Substitutions in a minibinder against a peptidoglycan domain protein

The target is a peptidoglycan domain protein: MANSSKLIPFILQWEGGFVNDPDDLGGATNKGITIGTFTEYKKRKGQKAPTVTDLKNISDAEWHDVFKSLYWDRWKADEIKSQAVANILVDWVWASGSHGIKRPQRLLGMKADGIVGKQTVTAVNAMDAATLFNMIKDDRAKFIDEICKARPKNEKYRKGWMNRINAIRYE

The starting binder is: MEVKEIVKKALEKKLSVEETADALSEYITEHKINSDAAENALYSIADGDIDDDDLEDMLYRFYGYAIRYLEKR

This is the structural model for those sequences.
């Protein structure tokens, strides 16, 4: 079964450290975690809303738990058999939010409601892992094509957007 | 337009998602930002079919990546 700790180093390579905007309370981020996301995490834990200082001082362990609770677990990825499939699915949620659920659900022939239930995980595990990985990877590239076709000004970003996708390997 | 102003207007719905993506793209070009992270955050916004909560997160991530890049340069 897939493990979130194997994806985390890949996620963190793209992230920077703490940034704050004293004029906008929502402007604080640390390692890709916004204060809004950290607040949701604390709420789910039944804890007080965090301060910007709490976000600045986020420990590695707490960062990992945020990632698991709000991104990895959105896919129920502990229940996914293939590490590579779990990695490419969850990376898309980290990068794009609900697109990373809805588009794979369409590929699986399921209702694209953005909610991963038992049926979605079962469908993921029922498909050949290498086949599904390549289908997801190709669909991420297709999404880039759609964005560039709809707005030709986006073409200058295609290479950069493809770099992240191509860095995700089946291995 | 400064990235802080773009983000503020987008969150206040004074810019459409498409207008926001354009403004952020112009910001990248104007300031010569070469950051895969900033461009990846723009990717989600550029679609135009993004949930409000996801939009807020991606806008603030873009902000953080852009400011971090410029501070190091």
């Amino acid at each position: 079964m897939a493990n979130s700790s194997k994806l985390i180093p890949f996620i963190l390579q793209w992230e920077g450290g703490f940034v704050n905007d004293p004029d906008d309370l929502g402007g604080a981020t640390n390692k890709g975690i916004t204060i809004g996301t950290f607040t949701e995490y604390k709420k789910r834990k039944g804890q007080k809303a965090p301060t910007v200082t709490d976000l600045k001082n986020i420990s590695d362990a707490e960062w990992h738990d945020v990632f698991k609770s709000l991104y990895w677990d959105r896919w129920k990825a502990d229940e996914i058999k293939s590490q590579a499939v779990a990695n490419i699915l969850v990376d898309w949620v980290w990068a794009s939010g609900s697109h990373g659920i809805k588009r794979p659900q369409r590929l699986l022939g399921m209702k694209a409601d953005g909610i991963v239930g038992k049926q979605t995980v079962t469908a993921v595990n029922a498909m050949d892992a290498a086949t599904l990985f390549n289908m997801i990877k190709d669909d991420r590239a297709k999404f880039i094509d759609e964005i560039c076709k709809a707005r030709p000004k986006n073409e200058k970003y295609r290479k950069g957007w493809m770099n992240r996708i191509n860095a995700i390997r089946y291995e | 337009m400064e990235v802080k102003e773009i983000v503020k207007k987008a969150l206040e719905k004074k810019l459409s998602v498409e207008e926001t993506a354009d403004a952020l793209s112009e910001y990248i070009t104007e300031h010569k930002i070469n950051s895969d992270a900033a461009e990846n955050a723009l990717y989600s916004i550029a679609d135009g079919d993004i949930d409000d909560d996801d939009l807020e997160d991606m806008l603030y991530r873009f902000y953080g990546y852009a400011i971090r890049y410029l501070e190091k340069r």

Nothing here is measured at the bench: the structures and all effects on binding are computed predictions.

1. What happens with N40P, in the binder's third helix? Prediction: the mutant ranks worse, and the starting design remains the incumbent. N40 rests against the target's R164, whereas with proline the binder cannot be placed reliably. Proline lacks the backbone NH that a helix uses for hydrogen bonding, so it may distort this stretch.

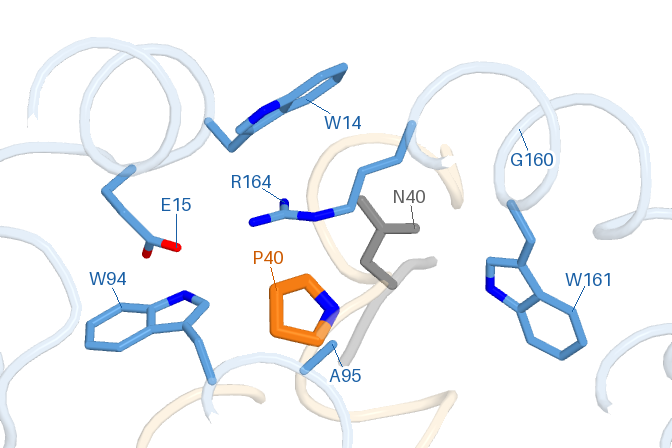
N40P, with the old side chain in gray, the new one in orange, and target residues including W14, W161 and R164 in blue. Here and below, any dashes link polar atoms that lie close in one sampled model; some don't hold up in repeat predictions, and the text doesn't count them.

2. How does Y43L, a turn further along that helix, fare? Prediction: it ranks better and becomes the incumbent. Tyrosine and leucine both nestle against the target's F143, I144, I147 and W161. Since the partners are unchanged, the likely explanation is that a smaller side chain without a hydroxyl suits this hydrophobic patch.

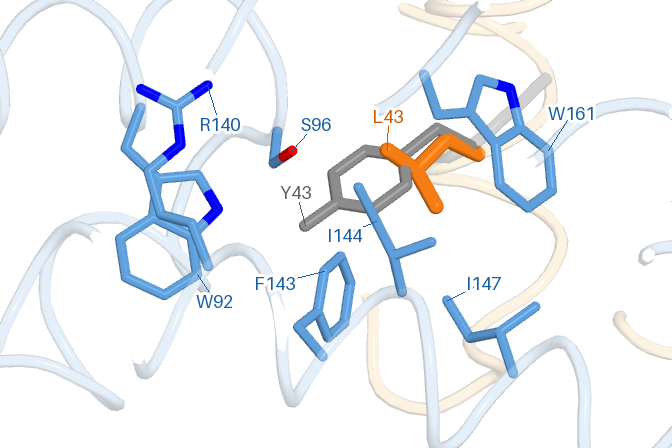
Y43L among target residues F143, I144, I147 and W161.

3. What about Y63F, which removes a hydroxyl in the binder's fourth helix? Prediction: this ranks far worse, so tyrosine stays. Y63 lies against the target's D21 and hydrogen bonds to it, while the phenylalanine mutant has no trustworthy bound arrangement. That suggests this acidic loop needs a polar partner.

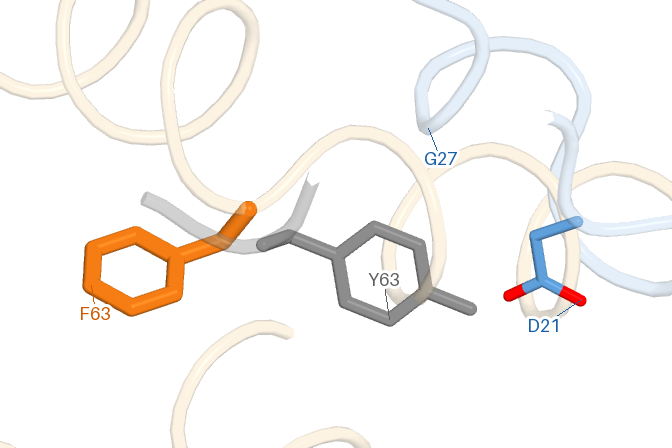
Y63F, overlaid on the earlier design's pose, beside target residues D21 and G27.

4. Suppose we return to the hydrophobic patch with L43H? Prediction: histidine ranks far worse, and leucine is retained. H43 still touches the target's I144 and W161 but loses F143 and I147. Elsewhere, binder K4 loses its salt bridge to target D21, and binder S44 its hydrogen bond to target S96. Burying a polar ring among these side chains is probably costly.

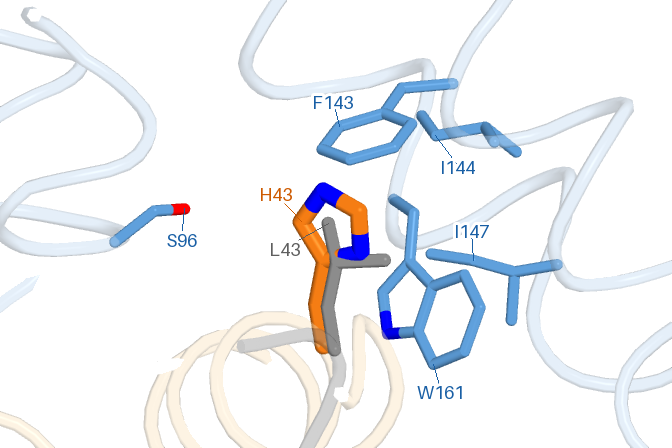
L43H with target residues F143, I144, I147 and W161.

5. What does the charge reversal E39R do in the third helix? Prediction: it ranks worse and is dropped. Either residue leans on the target's Y157 and hydrogen bonds through its own backbone to W161, so local contacts do not explain the result. More distant losses may contribute, including the salt bridge from binder D51 to target K102 and a hydrogen bond from binder D54 to target S98.

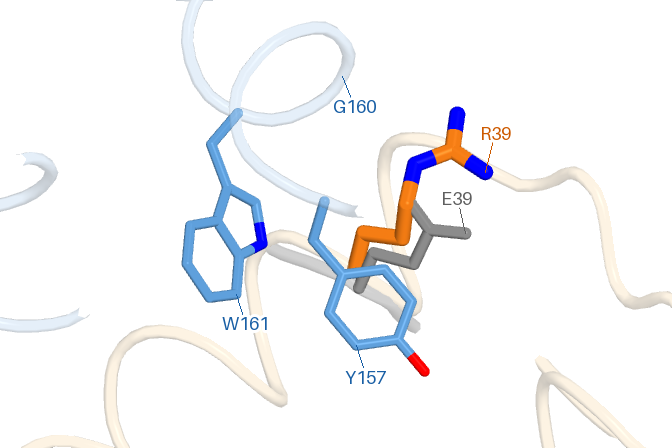
E39R beside target residues Y157, G160 and W161.

6. And the opposite reversal, R68E, in the fourth helix? Prediction: a better rank makes this mutant the incumbent. Glutamate keeps arginine's contacts with the target's G16 and V19 and the hydrogen bond to the G17 backbone, though it no longer presses against G17. Binder R61 also gains contact with target G32. Charge may matter, but these small shifts do not establish a cause.

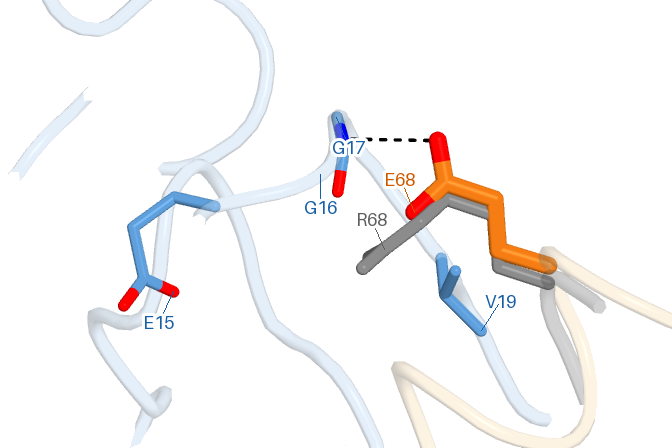
R68E alongside target residues G16, G17 and V19.

7. How does K4R, exchanging one positive residue for another in the first helix, compare? Prediction: the ranking hardly moves, and lysine stays. Both form salt bridges with the target's D21 and D23. Arginine also lies snugly against D23, with no evident benefit.

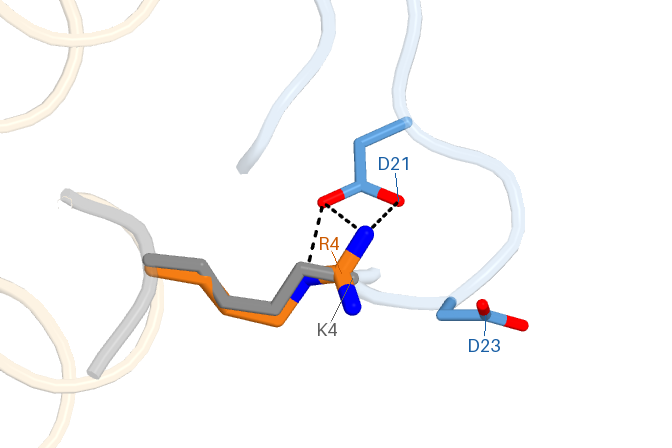
K4R near target residues D21 and D23.

8. What if E68H puts a ring in place of the binder's new glutamate? Prediction: the mutant ranks worse, so E68 is kept. Histidine preserves the contacts with target G16 and V19 and the bond to the G17 backbone, and adds packing against G17. Arginine had that packing too and also ranks below glutamate, so touching more of the target is no guarantee of improvement.

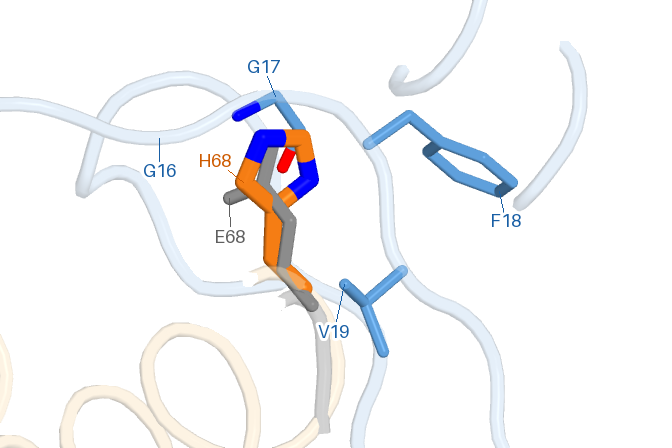
E68H with target residues G16, G17, F18 and V19.

9. Where does R61M, in the middle of the fourth helix, land? Prediction: it ranks far worse than the incumbent, which stands. R61 lies against the target's G32 and W94 and hydrogen bonds to their backbones and to Y71. Methionine merely touches G32 and T34. Its side chain cannot donate hydrogen bonds, and the lost network is the likely cause.

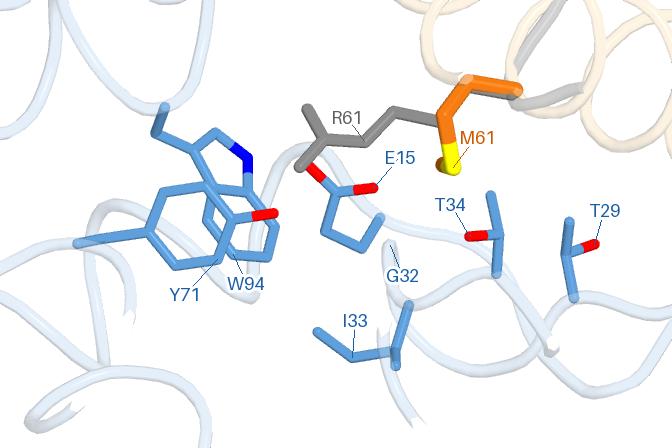
R61M among target residues G32, T34, Y71 and W94.

10. What follows from E18N, in the binder's second helix? Prediction: the rank is about the same, and the substitution is not carried forward. E18 only grazes the target's R151, and asparagine makes no lasting contact. This position seems too peripheral for the charge to count for much.

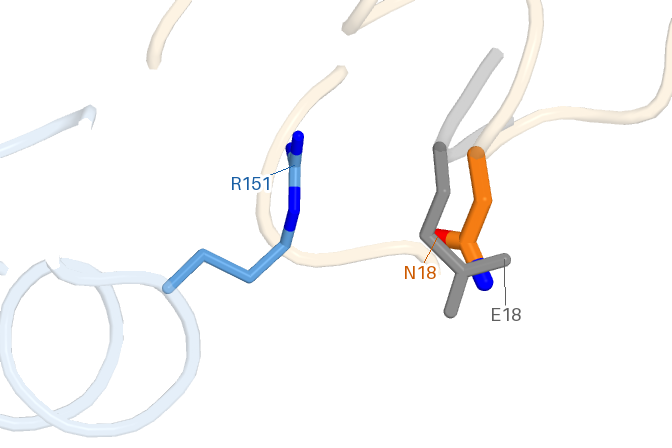
E18N near target residue R151.

11. What if K4E reverses the charge facing the target's acidic loop? Prediction: the mutant ranks roughly level, leaving K4 in place. The salt bridges to target D21 and D23 vanish, and glutamate sits near the like-charged D23 while touching L25. Among other shifts, binder D49 gains a salt bridge to target K102, while binder D47 loses its hydrogen bond to target H99. The changes may cancel, or the lysine's bridges may be worth little.

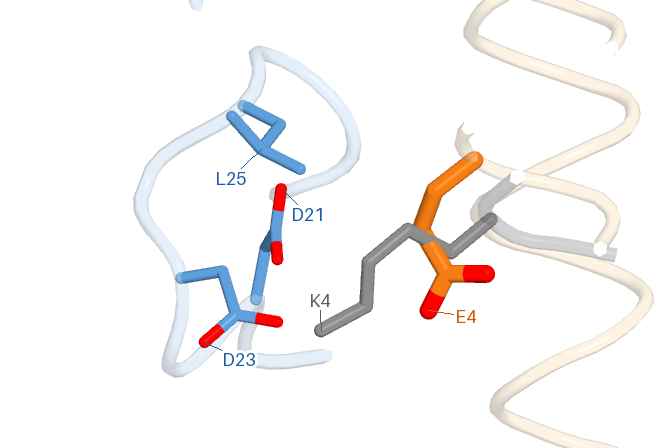
K4E with target residues D21, D23 and L25.

12. How does D51E, lengthening an acid in the loop between the third and fourth helices, turn out? Prediction: it ranks better and takes over as incumbent. Aspartate scarcely reaches the target's S98, whereas glutamate hydrogen bonds to S98 and forms a salt bridge with K102. The extra methylene plausibly brings the same charge within easier reach of its partners.

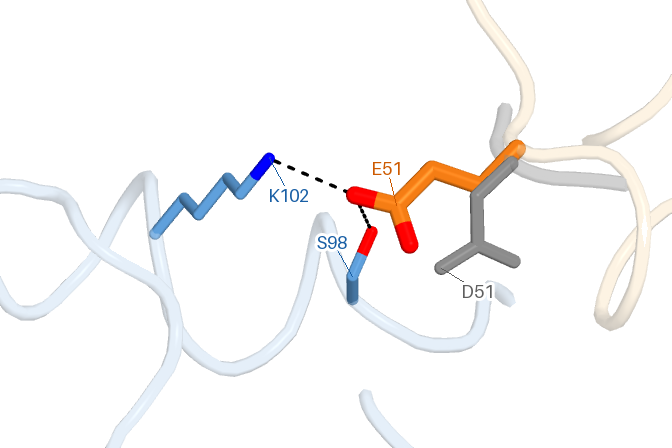
D51E beside target residues S98 and K102.

13. What would you expect of S44P, in the third helix? Prediction: proline ranks better here and joins the incumbent. Serine's hydrogen bonds to the target's S96 and A95 backbone give way to packing against S96. Binder L42 and A46 now reach target W161, and the backbone of binder D49 bonds to target H99, though some packing on target H99 and E15 is lost. Perhaps proline near the helix's end, unlike at position 40, lets its neighbours settle more favorably.

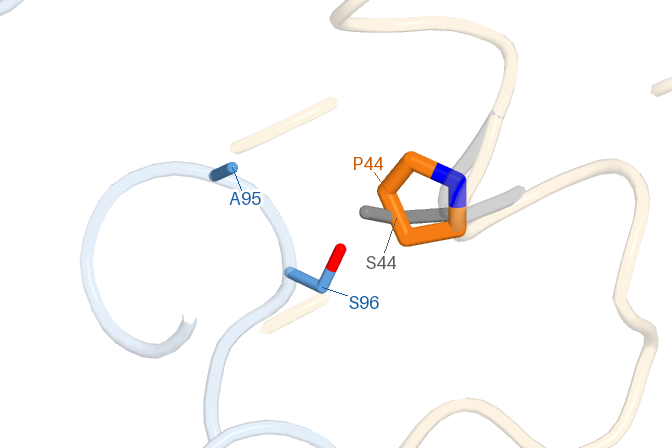
S44P next to target residues A95 and S96.

14. What comes of Y63K, trading the binder's aromatic ring for a flexible amine? Prediction: there is little change in rank, and Y63 remains. Lysine keeps contact with the target's D21 and replaces the hydrogen bond with salt bridges to D21 and D24, while binder K4 loses its bridge to D21. Taken with Y63F, this suggests that a polar partner for D21 matters more than the ring.

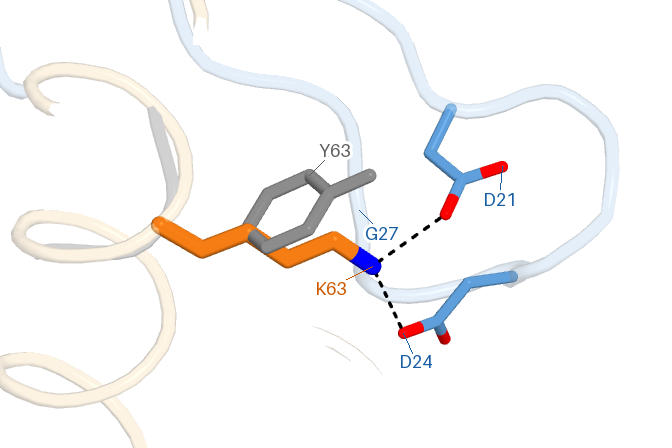
Y63K with target residues D21, D24 and G27.

15. How does a branched hydrophobic residue do in R61L? Prediction: leucine ranks worse, and arginine holds its place. Like methionine, it touches the target's G32 and T34 but gives up the hydrogen bonds to G32, W94 and Y71. Both results point to a site that prefers a long hydrogen bond donor.

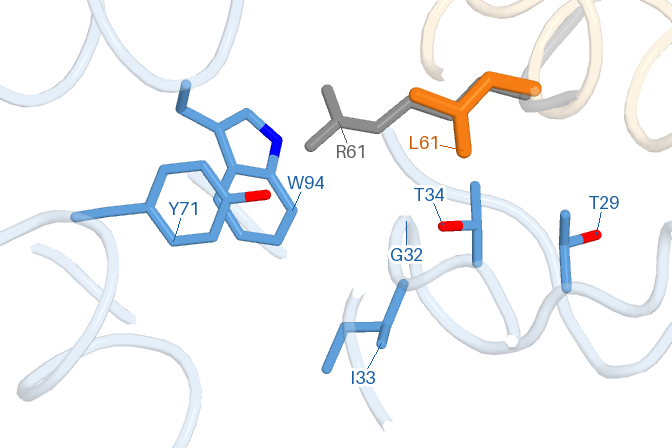
R61L among target residues G32, T34, Y71 and W94.

16. What is the effect of D47S, at the end of the third helix? Prediction: this mutant ranks better and becomes the incumbent. Serine loses aspartate's hydrogen bond to the target's H99 but stays against F143 and I147, and binder D49 now rests on H99. Removing a charge from the rim of a hydrophobic patch may be worth more than the lost bond.

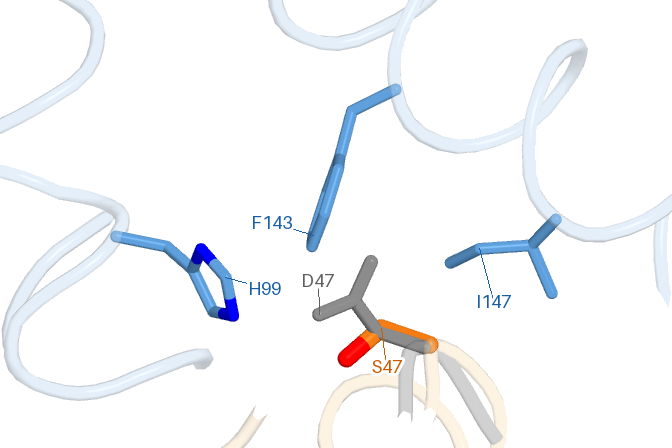
D47S beside target residues H99, F143 and I147.

The best design overall carries Y43L, S44P, D47S, D51E and R68E, ranks far better than the start, and has a confidently predicted interface. Its sequence is: MEVKEIVKKALEKKLSVEETADALSEYITEHKINSDAAENALLPIASGDIEDDDLEDMLYRFYGYAIEYLEKR

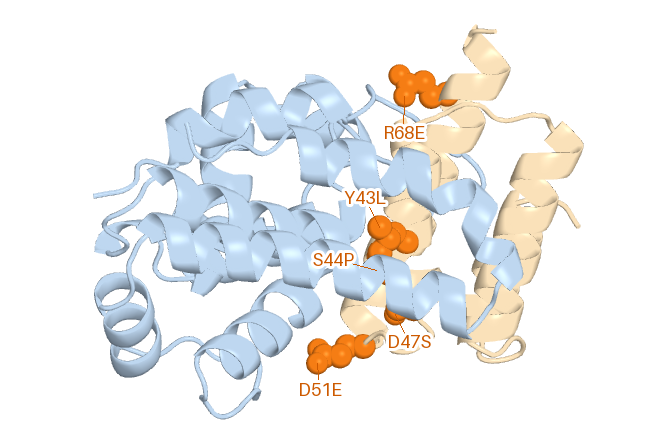
The final complex, with the target in pale blue, the binder in pale orange, and side chains that differ from the start as orange spheres.

So what does this target want from a binder? The modelled interface rests mainly on the binder's third and fourth helices. Against the target's F143, I144, I147 and W161, the predictions favor an aliphatic leucine at binder position 43, with proline at 44 and a small, uncharged residue at 47. They also favor glutamate at 51 to reach target S98 and K102, arginine at 61 to bond with target G32, Y71 and W94, a donor such as tyrosine or lysine at 63 for target D21, and glutamate at 68 beside target G16 and V19.

Binder positions 4 and 18 tolerate the substitutions tried. The predictions argue against proline at 40, arginine at 39 and histidine at 68, and most strongly against histidine at 43 or the loss of hydrogen bonding at 61 or 63.